A methionine on a strand of HigA, the killer suppression protein from Tannerella, is the landmark of this site. The starting design, a 91-residue minibinder, gathers side chains around it and pairs its own first strand with the neighboring target backbone.

Target: MHLFFANSQLEKLCTSHERAVKKYGARCADILFYRLMQMEEAKDLVELSQQAGRFHSLAGNRKGQWACSLLGGLRLIFVPGAHGEMVLKEITAPYLTITEITDYHH

Starting binder: PSEEFLYRVARELRELIRRNPAEFVIPGPNAGSLSDEEIDRQLAEALRDIARFMEESSENLDDAYYVLPLPDGTIVLLFMPVVMEVMRRLQ

That methionine is target M86. All structures and binding effects here come from a prediction model, not from experiments. Replacements are always in the binder, and each mutant is built on and compared with the reference, the best design so far.

## Mutant 1: A64I, V67W, G73Y

Together, A64I, V67W and G73Y bring a large predicted loss. Originally, binder A64 rests on target L88, V67 lies against target G81 and A82, and G73 grazes target A6. The mutant cannot be placed reliably. All three side chains grow, so crowding is plausible, but no single replacement can be blamed.

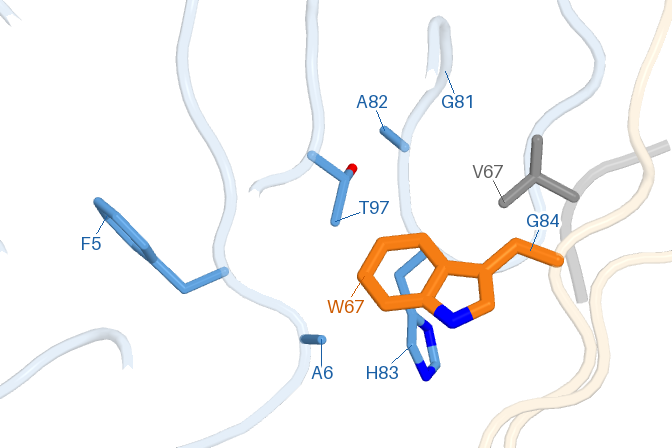
V67W near target G81, A82 and H83, with the old side chain gray, the new one orange and target residues blue. Each close-up shows one of several predicted models, with close polar atoms joined by dashes; the text counts only contacts that most of the models share.

## Mutant 2: Y66F

With Y66F the modelled interface improves, and this becomes the reference. Either ring, on the binder's first strand, lies across target G84, E85 and M86. The contacts don't explain the gain, though tyrosine's hydroxyl may be costly to bury without a partner.

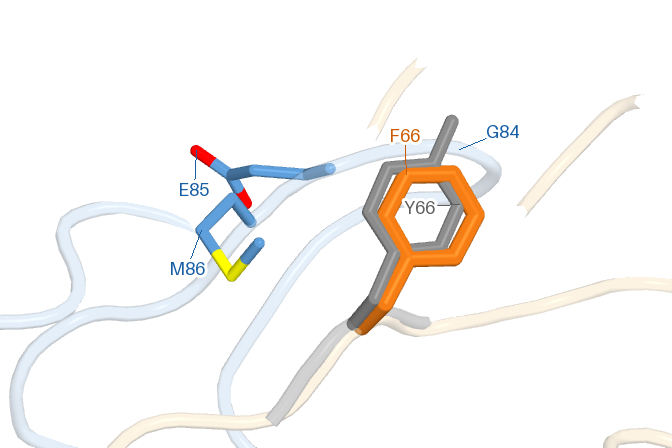
Y66F beside target G84, E85 and M86.

## Mutant 3: A64V

A64V is strongly disfavored by the calculation. In the loop before the first strand, valine reaches target M86 as well as L88, but binder E59 loses target L88 and binder L77 loses target G64. The branched side chain probably nudges the binder out of position.

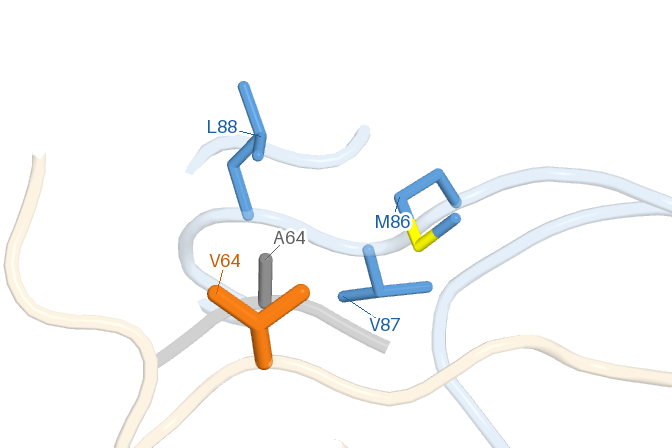
A64V with target M86, V87 and L88.

## Mutant 4: P29Y

P29Y gives a predicted loss. Both residues touch target N7 from a binder loop, so the contacts offer no explanation. Proline's restricted backbone may help hold that loop in shape.

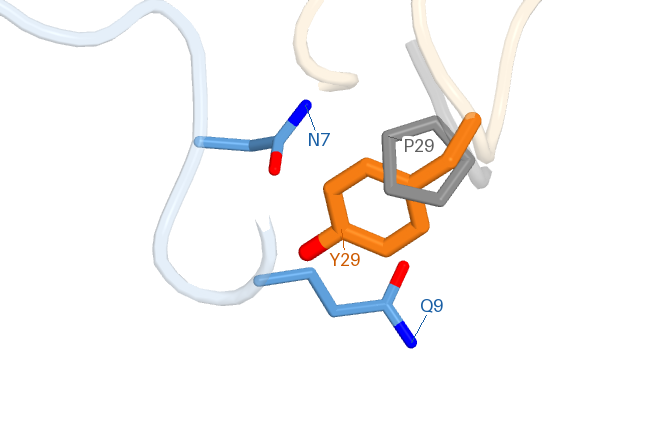
P29Y near target N7 and Q9.

## Mutant 5: I50V

The modelled interface deteriorates with I50V. This position on the binder's second helix still meets target M86, but valine is one carbon smaller and presumably covers the methionine less fully.

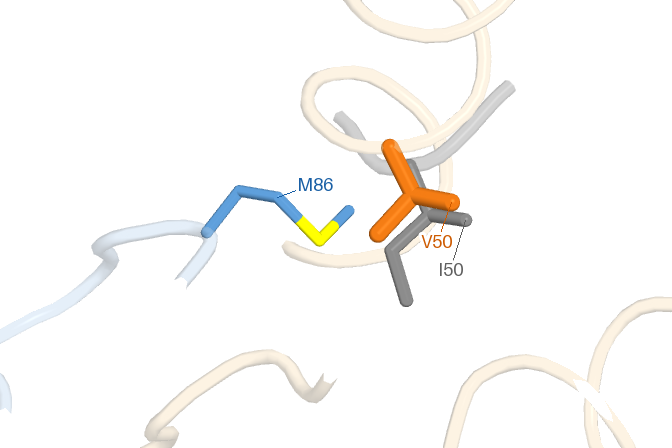
I50V next to target M86.

## Mutant 6: D63Q

The calculation disfavors D63Q. The loop aspartate skims target V87, L88 and K89, whereas glutamine skims only V87 and L88. Removing a negative charge near that lysine could cost some attraction, although such faint contacts are thin evidence.

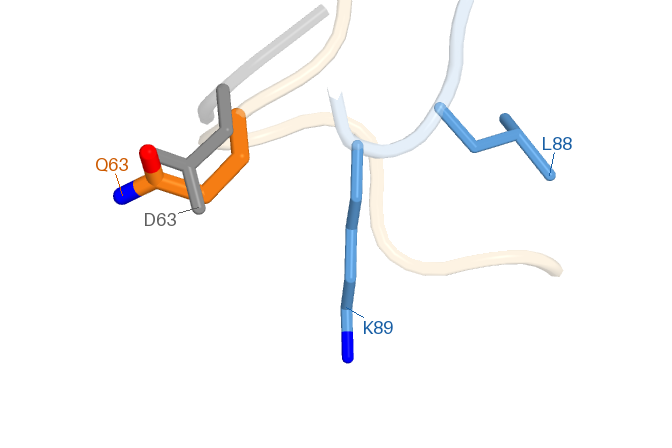
D63Q with target L88 and K89.

## Mutant 7: E59W

E59W produces a large predicted loss. The loop glutamate leans on target L88, probably through its methylene groups, while tryptophan finds no stable contact with the target. The bulky indole may simply not fit there.

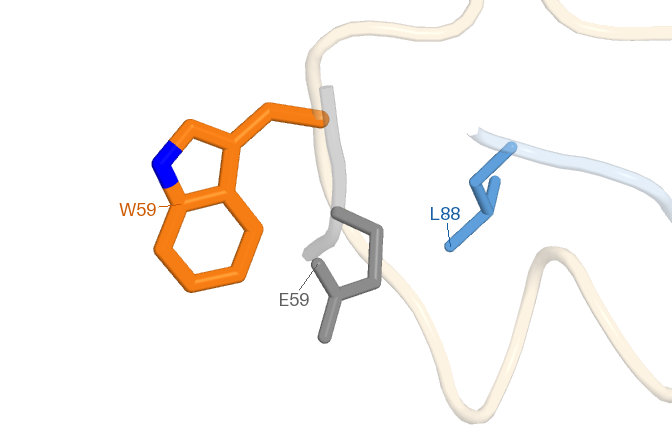
E59W and target L88.

## Mutant 8: Y65V

With Y65V the modelled interface deteriorates sharply. This first-strand tyrosine hydrogen-bonds to the backbone of target P80, pairs backbone to backbone with target V87, and touches target V87 and E90. Valine lacks both the reach and the hydroxyl, which may be why no dependable binding arrangement emerges.

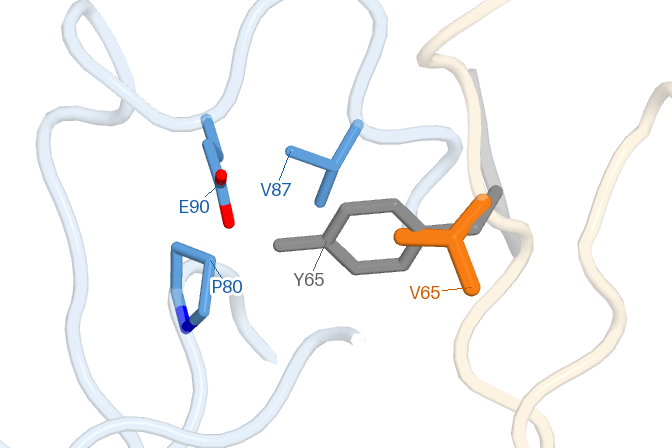
Y65V among target P80, V87 and E90.

## Mutant 9: A22G, E23Y, I75V

Combining A22G, E23Y and I75V yields a predicted gain, and all three are carried forward. In the binder loop, A22 sits against target N61, while G22 only brushes target N61, R62 and Q65. Y23 keeps glutamate's contact with target N61 and adds a backbone-to-backbone hydrogen bond to it. On the second strand, position 75 shifts from target A6 to T99. Glycine might let the loop settle into the new bond, but the individual contributions are unresolved.

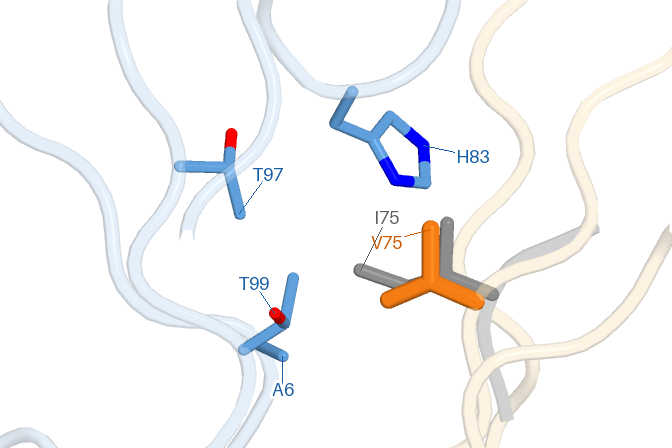
I75V with target A6, H83, T97 and T99.

## Mutant 10: G22S

G22S is heavily disfavored by the calculation. Glycine makes only glancing contact around target N61, yet serine leaves the binder without a reliable placement. Since alanine is tolerated in earlier references, the trouble may be serine's hydroxyl, or a loop that now has no room for a side chain.

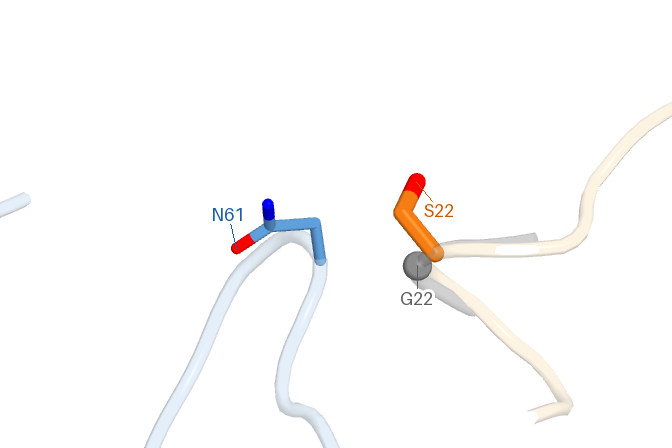
G22S beside target N61.

## Mutant 11: D63F, V67L, V75I

A large predicted loss follows D63F, V67L and V75I. In the reference, D63 grazes target V87 and L88, V67 fits against target G81 and A82, and V75 meets target T99. The mutant's placement is too uncertain to read contacts from. Leucine could crowd the strand pairing, but the other replacements may matter too.

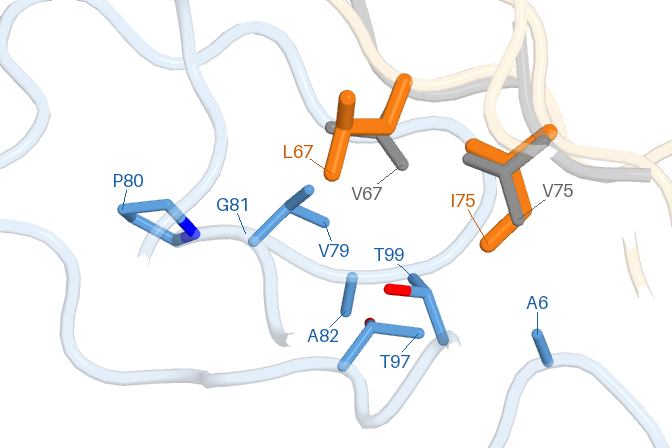
V67L and V75I laid onto the earlier design's pose, near target A6, G81, A82 and T99.

## Mutant 12: F66Y

Restoring tyrosine with F66Y makes the modelled interface deteriorate markedly. Again, either ring contacts target G84, E85 and M86. Both directions of this swap favor phenylalanine, supporting the inference that the hydroxyl is unwelcome here.

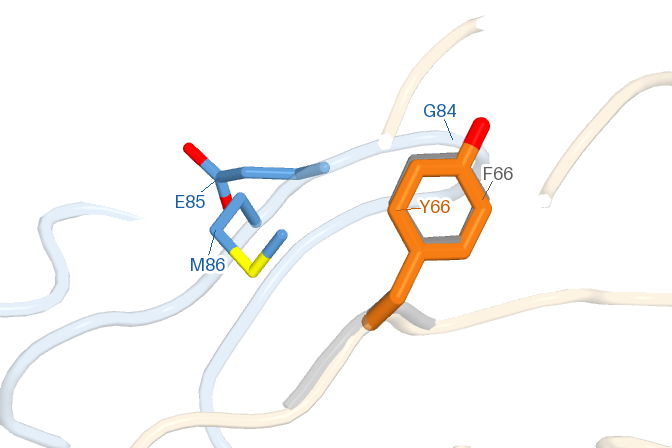
F66Y alongside target G84, E85 and M86.

## Mutant 13: I26L, E59V, F66Q

The calculation strongly disfavors I26L, E59V and F66Q together. Loop residue I26 rests on target Q65 and T99, whereas leucine holds no lasting contact. V59 still reaches target L88, but Q66 scarcely meets the target G84 to M86 stretch that phenylalanine covers. Lost nonpolar packing at 26, 66 or both is a likely cause.

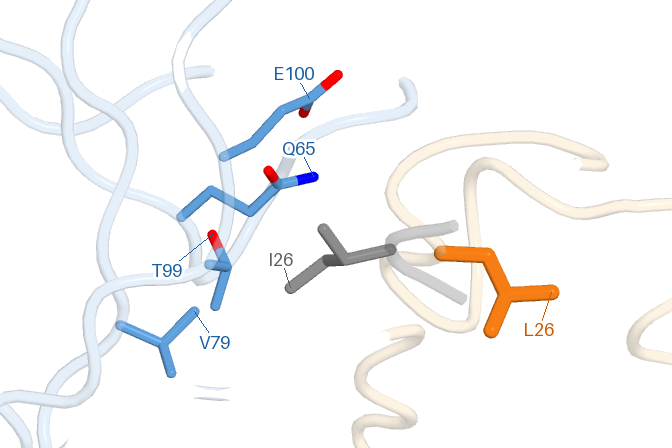
I26L near target Q65, V79, T99 and E100.

## Mutant 14: E59F

E59F comes out as a predicted loss. Phenylalanine touches target L88 just as glutamate does, so the contacts leave this unexplained. Taken with E59W, it suggests that this loop position suits a flexible, polar side chain better than an aromatic one.

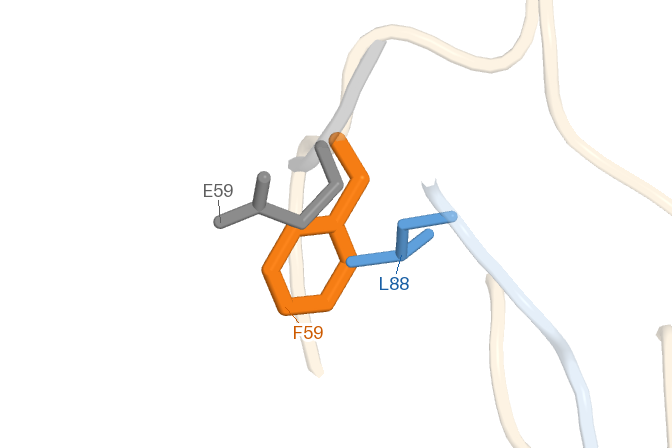
E59F next to target L88.

## Mutant 15: P29H, A64I, V67I

Under P29H, A64I and V67I, the modelled interface deteriorates severely. The original residues contact target N7, L88 and the G81/A82 loop, respectively, and the mutant has no trustworthy docked position. A64V makes extra bulk at 64 a suspect, though this combination cannot confirm it.

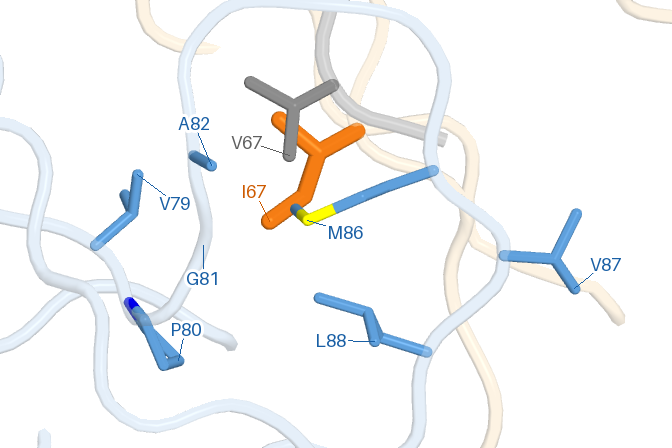
V67I with target G81, A82 and M86.

## Mutant 16: P69R

P69R is favored by the calculation and joins the reference. Proline, on the first strand, simply touches target H83. Arginine keeps that contact, lies against target A6 and hydrogen-bonds to its backbone, while its own backbone bonds to target H83. Binder V67 also gains contact with H83. The benefit plausibly comes from a long hydrogen-bond donor plus the backbone NH that proline lacks.

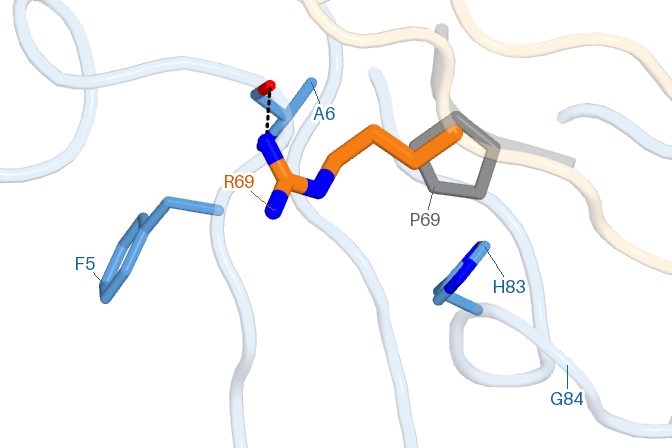
P69R among target F5, A6, H83 and G84.

## Mutant 17: I50K, L77R, F79G

I50K, L77R and F79G cause a large predicted loss. In the reference, I50 contacts target M86, while on the second strand L77 meets target G64 and V79 and F79 meets target K63. No convincing complex is found for the mutant. Burying charges and deleting a ring could each disrupt this packing.

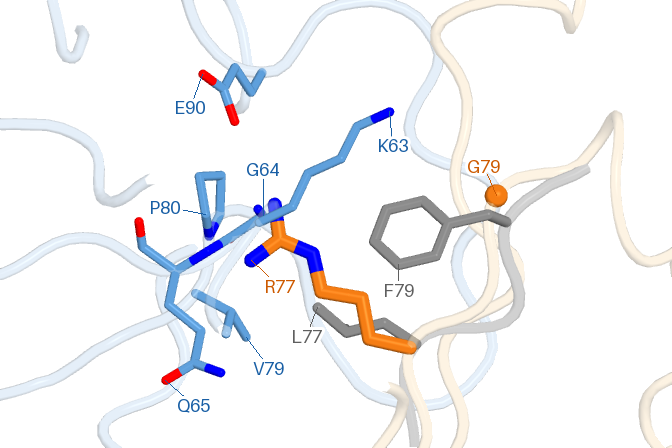
L77R and F79G laid onto the earlier design's pose, near target K63, G64 and V79.

## What HigA wants from a binder

The best design is mutant 16, which carries A22G, E23Y, Y66F, P69R and I75V. It shows a large predicted gain over the start, with a confidently modelled interface.

Final binder: PSEEFLYRVARELRELIRRNPGYFVIPGPNAGSLSDEEIDRQLAEALRDIARFMEESSENLDDAYFVLRLPDGTVVLLFMPVVMEVMRRLQ

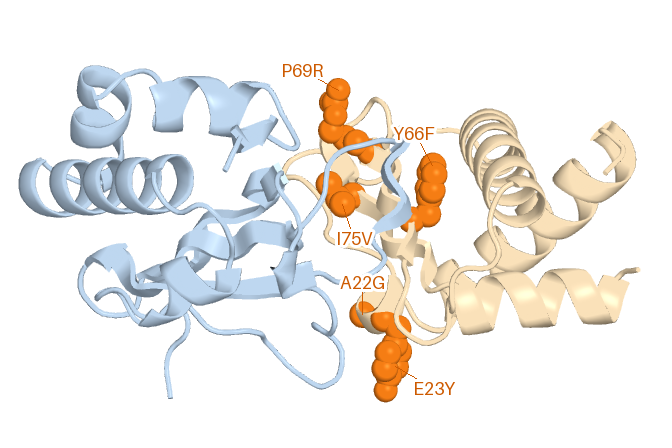
The final complex, with the target pale blue, the binder pale orange and side chains that differ from the start as orange spheres.

The predictions favor a binder strand paired with the backbone of target G84, E85 and V87. Along it, they prefer tyrosine at 65 to reach target P80, phenylalanine at 66 against target M86, and arginine at 69 to engage target A6 and H83. Valine stays at 67, although larger residues there are tested only in combinations.

Around that strand, nonpolar binder residues I50, F53 and M80 cover target M86, while F53, a small A64 and E59 meet target L88. Binder I26, V75, L77 and F79 extend the nonpolar packing toward target T99, V79 and K63. In the binder's loops, the favored pattern is G22 with Y23 beside target N61, proline at 29 and aspartate at 63.

The calculations argue against extra bulk at binder position 64, aromatics at 59, serine at 22, a ring hydroxyl at 66, and shortening 50 or 65 to valine.